Nanobody variants against the glutaredoxin domain of human thioredoxin reductase 3

Target domain: RRHLVGLIERSRVVIFSKSYCPHSTRVKELFSSLGVECNVLELDQVDDGARVQEVLSEITNQKTVPNIFVNKVHVGGCDQTFQAYQSGLLQKLLQEDLAYD

Starting nanobody (VHH): EVQLVESGGRLVRTGGSLRLSCAASGYTRLLSVSGWFRQAPGKEREVVAAILRHVPMTWYADSVKGRFTISRDNAKNTVYLQMNSLKPEDTAVYYCARARFGFLFSPRESSFDYWGQGTQVTVSS

A model of the two together, with the target as the first chain:
């Protein structure tokens, strides 16, 4: 749990995903097209993936993948990420400085 | 430890205006969301408005849209709720709250980590 929160707080982009999910693939392709590196955790490929997904549900009230955070902001899933991109808000979140003093 | 203190609640007439303030102390730089909640007697606490620290993104309950405005002054570590066109139905204890993680579309009470003790707003007919 503490490691999950730390990953979100340290990372510019975190994508919680499953390797077989086409919506997760669409989101990864979006960030790739923007030249943005992402920390991707494939929940179907880690021993404690189900526990991670449970903790994410507690934090965000979202049980589904993809589950996306940008600079500590929970964006949501695939649809919400594309909506934020189309409105220009995702780009604004990506430009925020991670070094909070 | 983060502490939140609300102020500005009082009795006002229907149609009146009131501005609530929420001053924060402690280390708040990692708290990405500020929100206002209210609880009327005998009812569950409900979200009224929320604002993100880093982007100009706000959220309002349908019952207050067009009448209430949330704002922030990051230099003073203070969040405001401007309440206009007040109705008796707005009578409640108003709480400010803060969360570590931003929520772009859908703020929820369970997501807020720090809470003030509340300030009473009473709107008379």
């Amino acid at each position: 749990r503490r490691h999950l929160v730390g990953l979100i707080e340290r990372s510019r982009v975190v994508i919680f995903s499953k390797s077989y999910c086409p919506h997760s693939t669409r989101v990864k392709e979006l960030f790739s097209s923007l030249g943005v590196e992402c920390n991707v955790l494939e929940l179907d490929q880690v021993d404690d993936g189900a526990r991670v997904q449970e903790v994410l549900s507690e934090i965000t009230n979202q049980k589904t993948v993809p589950n996306i955070f940008v600079n500590k902001v929970h964006v949501g899933g695939c649809d919400q990420t594309f909506q934020a991109y189309q409105s220009g808000l995702l780009q604004k979140l990506l430009q925020e400085d991670l070094a909070y003093d | 430890e983060v502490q939140l203190v609300e102020s500005g609640g009082r009795l006002v007439r229907t149609g009146g205006s009131l501005r609530l303030s929420c001053a924060a102390s402690g280390y708040t730089r990692l708290l990405s969301v500020s929100g206002w909640f209210r609880q009327a007697p005998g009812k569950e606490r409900e979200v009224v408005a929320a604002i993100l620290r880093h982007v100009p993104m706000t959220w309002y309950a349908d019952s207050v849209k067009g009448r209430f405005t949330i704002s922030r002054d990051n230099a003073k570590n203070t969040v405001y709720l401007q309440m206009n066109s007040l109705k008796p139905e707005d009578t409640a204890v108003y709480y400010c709250a803060r969360a570590r993680f931003g929520f772009l579309f859908s703020p929820r009470e369970s997501s807020f980590d720090y809470w003030g003790q509340g300030t009473q707003v009473t709107v008379s007919s």

The target site combines strand residues (F69, V73, H74, V75), helical residues (including V5, I8, E9, I59, L89 and L93) and loop residues such as R1 and K72. All structures and binding effects here are computed, with nothing measured. Numbering runs sequentially along each chain rather than by an antibody scheme. Each mutant is compared with the parent, meaning the best design so far.

1. R100A, F101M and G102Y alter CDR3 of the starting binder, which has no reliable pose to read contacts from. Once they are introduced, it becomes a weaker predicted binder. The mutant cannot be placed confidently either, so the cause is unclear.

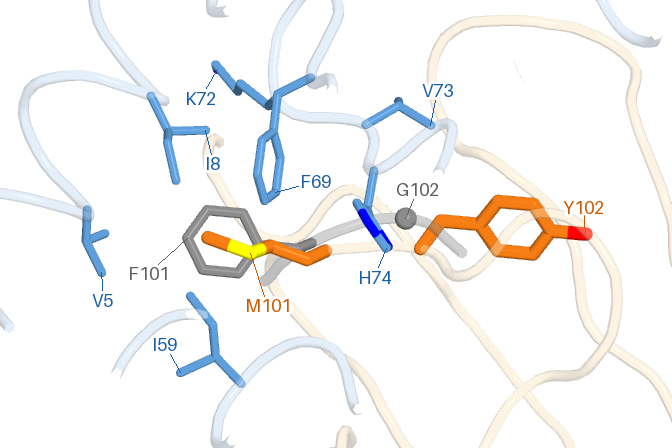
F101M and G102Y near target I8, K72 and H74, with old side chains gray, new ones orange and target residues blue. Each close-up shows one of several predicted models, with close polar atoms joined by dashes; the text follows the consensus of the predictions, so the two can differ.

2. Y27V and R29K in CDR1 accompany G102N, again with no known parent contacts. The computed change in binding is a decrease. There is still no dependable pose to explain it.

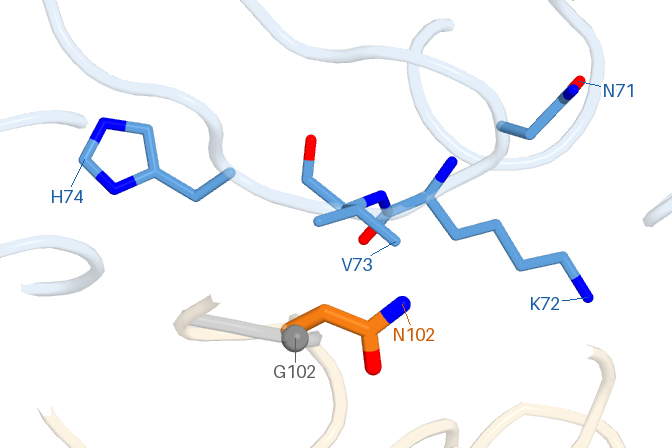
G102N beside target N71, K72, V73 and H74.

3. H54R in CDR2 joins G102A and F105E in CDR3, on the same unplaced parent. The modelled interaction is reinforced, and this becomes the parent. A pose emerges: R54 makes a backbone hydrogen bond with target D97, while A102 pairs with the backbone of target K72 and H74 and rests against V73. E105 has no steady contact. The strand-like pairing plausibly anchors CDR3, but no single substitution can take the credit.

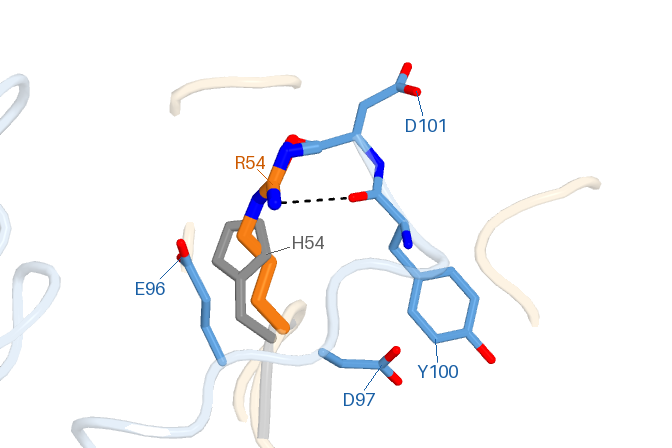
H54R near target E96, D97, Y100 and D101, with the old binder laid onto the new pose.

4. R54G, R100E and F103P replace residues that respectively bond to target D97, form a salt bridge with target E9, and lie against target T60 and H74. Predicted binding weakens. The pose becomes uncertain. Glutamate could repel target E9 and proline could distort the paired backbone, though neither is tested alone.

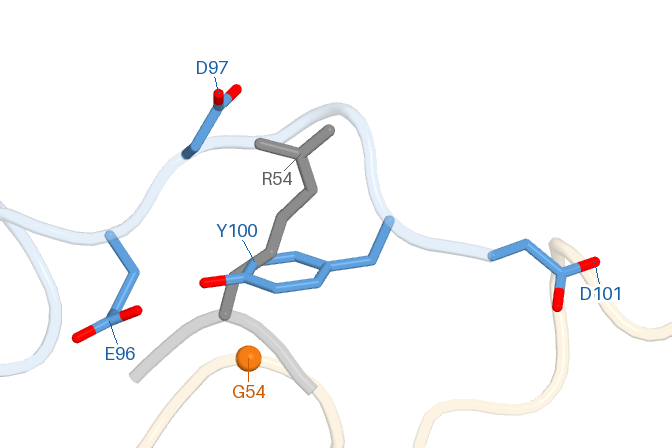
R54G near target E96, D97, Y100 and D101.

5. R54G now comes alone, at the residue whose backbone bonds to target D97. Introducing it is expected to lower binding. No reliable pose remains. Glycine can make the same backbone bond, so that contact does not explain the loss; added flexibility or lost attraction to the target's acidic tail might.

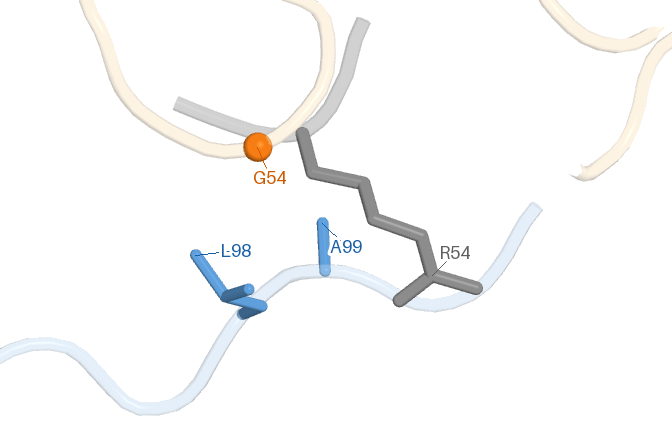
R54G near target L98 and A99, with the old binder laid onto the new pose.

6. S32Q, R53H and R100Y change a serine against target K72, an arginine grazing target Y100 and D101, and the arginine paired with target E9. The nanobody becomes a weaker binder in the prediction. Its placement is uncertain, and the missing salt bridge is only one possible cause.

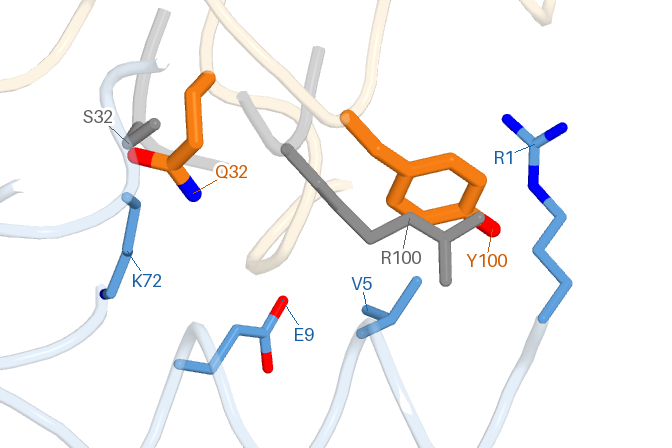
R100Y and S32Q near target R1, V5, E9 and K72.

7. L30G, S32A and M57Y span CDR1 and CDR2. L30 skims target E9 and K72, S32 leans on that lysine, and M57 contacts target L89 and L93. Computed binding shows a large increase, and all three carry forward. The G30 backbone now hydrogen-bonds to target K72, A32 only brushes it, and Y57 sits on target L89. Smaller CDR1 side chains may make room for the lysine, although the tyrosine could also contribute.

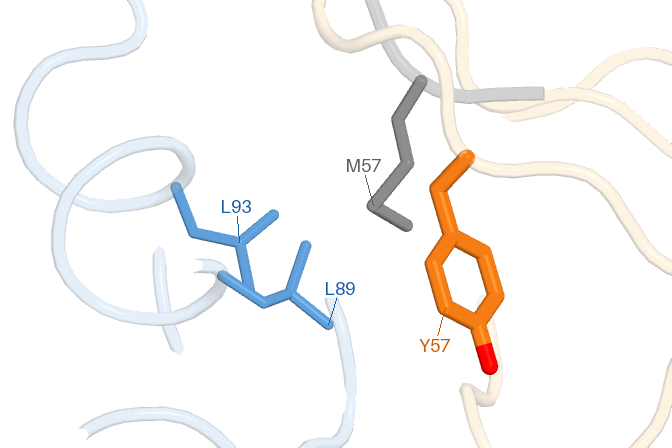
M57Y beside target L89 and L93.

8. F101L, A102G and E105F all lie in CDR3. F101 contacts target V5, I8, E9 and K72, A102 touches target V73 beside its backbone bonds, and E105 has no steady partner. The predicted interaction is essentially undisturbed, and the parent stays. L101 keeps all those contacts but E9, G102 keeps only the backbone bonds, and F105 reaches target Q80. Binder F103 leaves target I59 and T60, so gains and losses may cancel.

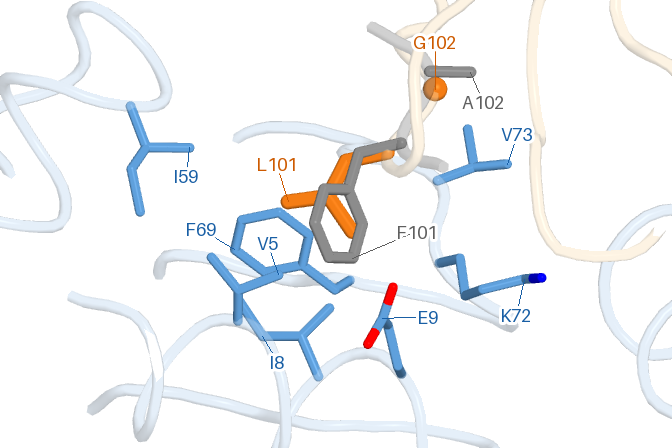
F101L and A102G near target V5, I8, E9, K72 and V73.

9. F101L and A102G return at the same contacts, now with S111N at a CDR3 serine that has no stable partner. Modelled binding improves, making this the parent. L101 and G102 behave as before, and N111 hydrogen-bonds to the backbone of target I59. The longer amide plausibly supplies the gain, though this mutant also differs from the previous one in keeping E105.

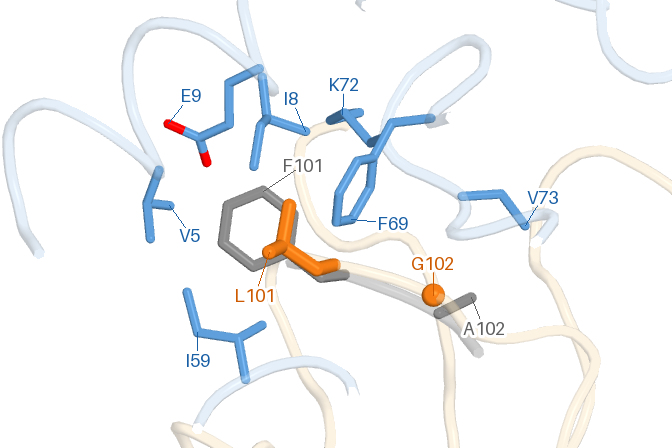
F101L and A102G near target V5, I8, I59, F69 and K72.

10. G30S, R53G and E105F affect the bond to target K72, a glancing contact with target Y100, and a hydrogen bond that E105 now makes to target H74. Introducing them is predicted to lower binding. S30 and G53 retain their contacts, while F105 lies against target T60 and H74. Trading a polar bond for nonpolar contact may cost something, but contacts shift elsewhere too.

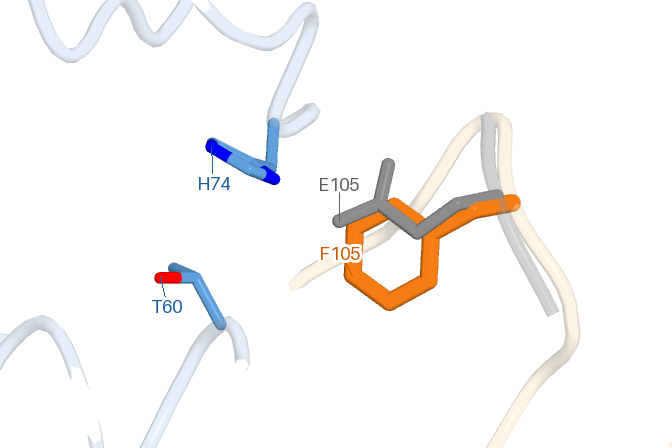
E105F beside target T60 and H74.

11. V33Y changes a CDR1 residue with no lasting target contact. Once it is introduced, the nanobody becomes a tighter predicted binder and the new parent. Y33 has no steady contact either. Neighboring A32 settles against target K72 while some other contacts lapse, so the effect is probably indirect, perhaps through support of the loops.

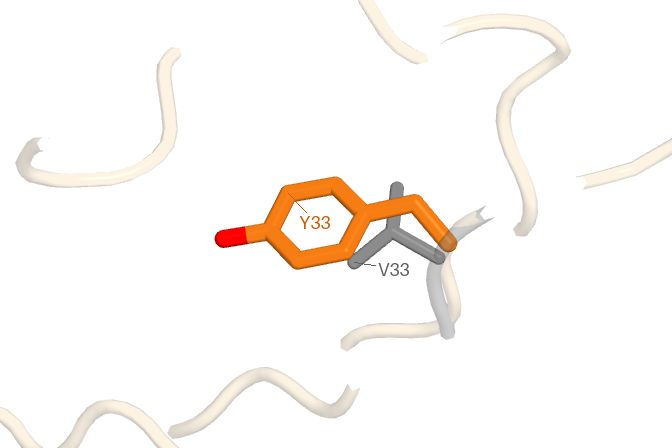
V33Y, with no target residue close enough to be drawn.

12. G30S, L31G and N111S replace the glycine bonded to target K72, a leucine without a steady partner, and the asparagine now bonded to both target R1 and I59. The computed effect on binding is a decrease. S30 bonds to target E9 instead, G31 grazes target D101, and S111 only brushes target I59. Serine may be too short to reproduce the asparagine's bonds.

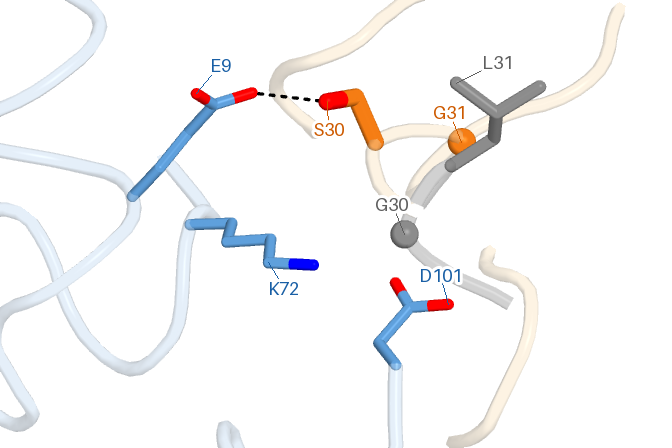
G30S and L31G near target E9, K72 and D101.

13. R53N, E105Q and S110E alter a light contact with target D101, the bond to target H74, and a light contact with target R1. The modelled interaction is undermined. Q105 bonds to the backbone of target V75, while N53 and E110 find no steady partner. Binder R100 also loses its salt bridge to target E9, so part of the cost may be indirect.

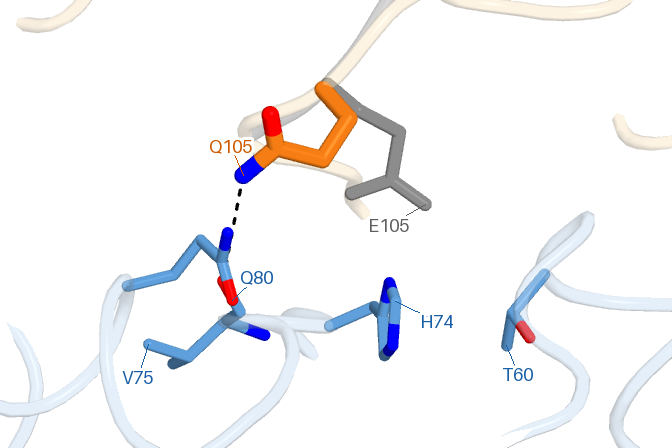
E105Q near target T60, H74, V75 and Q80.

14. R100Y, F103K and L104V change the center of CDR3. R100 contacts target V5 and E9, F103 rests on target I59 and H74, and L104 covers target V73, V75 and L89. Predicted binding weakens sharply. Binder Y100 cannot form the salt bridge, K103 trades packing for hydrogen bonds to target T60 and H74, and V104 loses target V73 while keeping its backbone pairing. The new polar bonds apparently cannot make up for the lost packing and charge pair.

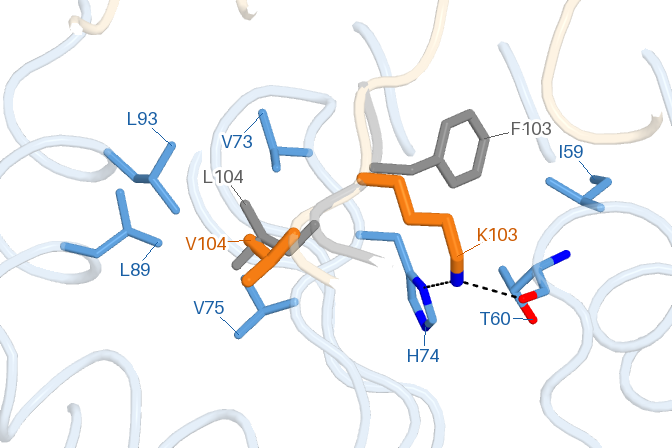
L104V and F103K among target I59, T60, V73, H74, V75 and L89.

15. F103L alone replaces the ring lying against target I59 and H74. It is expected to lower binding greatly. L103 keeps target H74 but loses I59, and binder A32 and R100 lose some packing too. Hydrophobicity alone seems insufficient here, and the ring's reach and flat face probably matter.

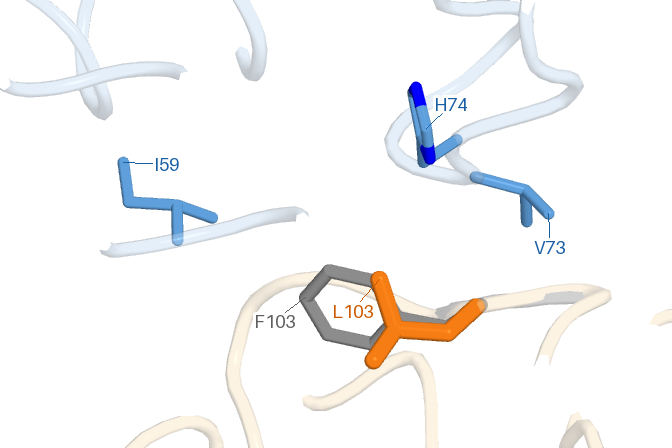
F103L beside target I59, V73 and H74.

16. R29S, S106N and N111Q change an arginine skimming target K72, Y100 and D101, a serine without steady contacts, and the asparagine bonded to target R1 and I59. The result is a weaker predicted binder. S29 meets target D101, N106 stays unengaged, and Q111 keeps only the I59 bond. Binder L104 also loses its backbone bond to target H74, suggesting a less well seated CDR3.

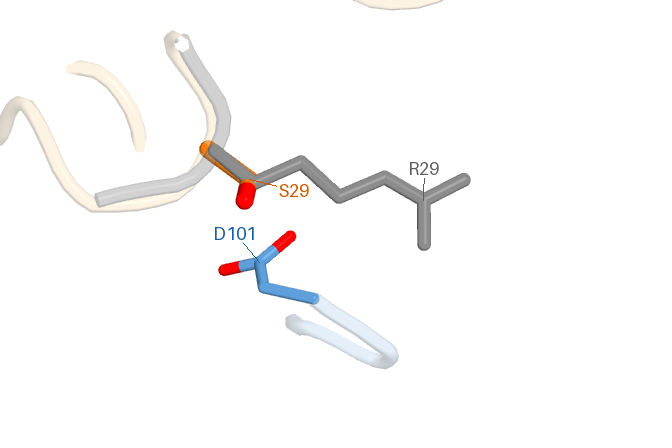
R29S beside target D101.

17. R29W, R100K and L104V replace that same lightly engaged arginine, the salt-bridge partner of target E9, and the leucine over target V73, V75 and L89. Computed binding decreases. W29 gains contacts along target A99 to D101, but K100 touches target E9 without a salt bridge, V104 again misses target V73, and E105 leaves target H74. Extra contact with the tail seemingly does not repay these central losses.

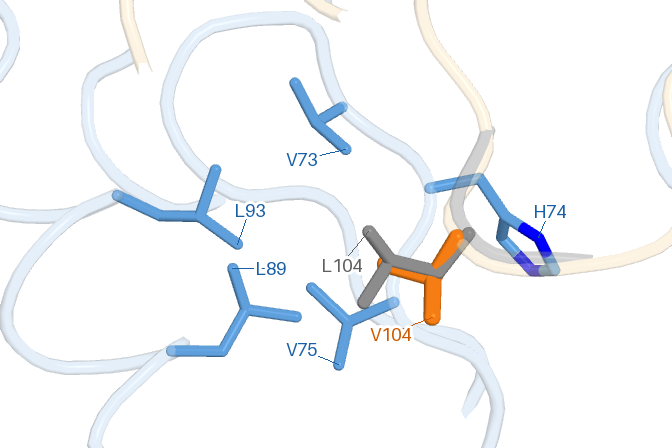
L104V near target V73, H74, V75, L89 and L93.

18. P56D, E105G and S106D change a proline grazing target K92, the glutamate bonded to target H74, and an unengaged serine. The predicted interaction is about the same, so the parent stays. None of the new residues holds a steady contact. The E105 bond thus looks dispensable, unless new contacts from binder R29, R53 and R54 compensate.

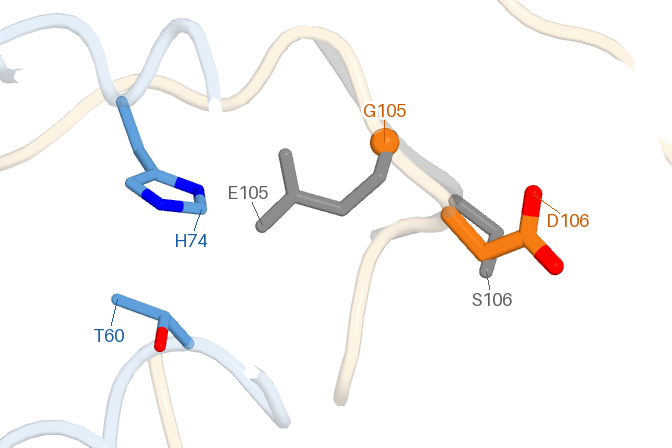
E105G and S106D near target T60 and H74.

The best design overall is mutant 11, predicted to bind far better than the start, with a confidently modelled interface. It carries L30G, S32A, V33Y, H54R, M57Y, F101L, F105E and S111N, with position 102 back at glycine.

Final sequence: EVQLVESGGRLVRTGGSLRLSCAASGYTRGLAYSGWFRQAPGKEREVVAAILRRVPYTWYADSVKGRFTISRDNAKNTVYLQMNSLKPEDTAVYYCARARLGFLESPRESNFDYWGQGTQVTVSS

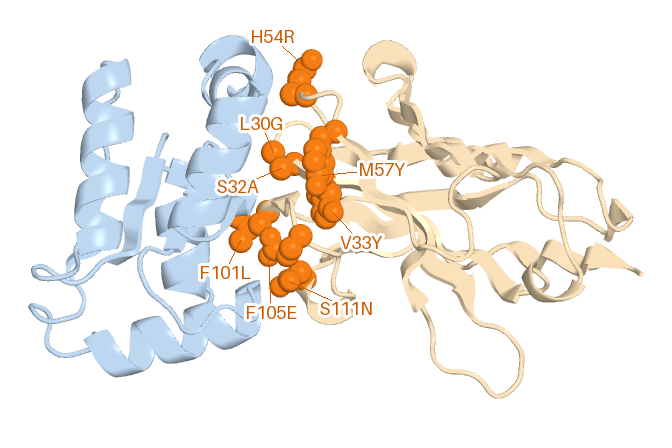
The final complex, with the target pale blue, the binder pale orange and side chains that differ from the start as orange spheres.

For this target, the predictions favor a CDR3 that pairs its backbone with target K72 and H74, using a small residue at 102 and hydrophobic side chains around it. The clearest requirement is aromatic F103 against target I59 and H74. The favored arrangement also has L101 on target V5 and I8, L104 across target V73, V75 and L89, R100 paired with target E9, and N111 bonded to target R1 and I59, although those preferences come from grouped substitutions.

Outside CDR3, the predictions favor small residues at 30 and 32 beside target K72, tyrosine at 33, arginine at 54, and nonpolar contact from V55 and Y57 around target L93 and L89. They argue against leucine at 103 and glycine at 54 and, less directly, against shortening L104 or replacing R100 or N111.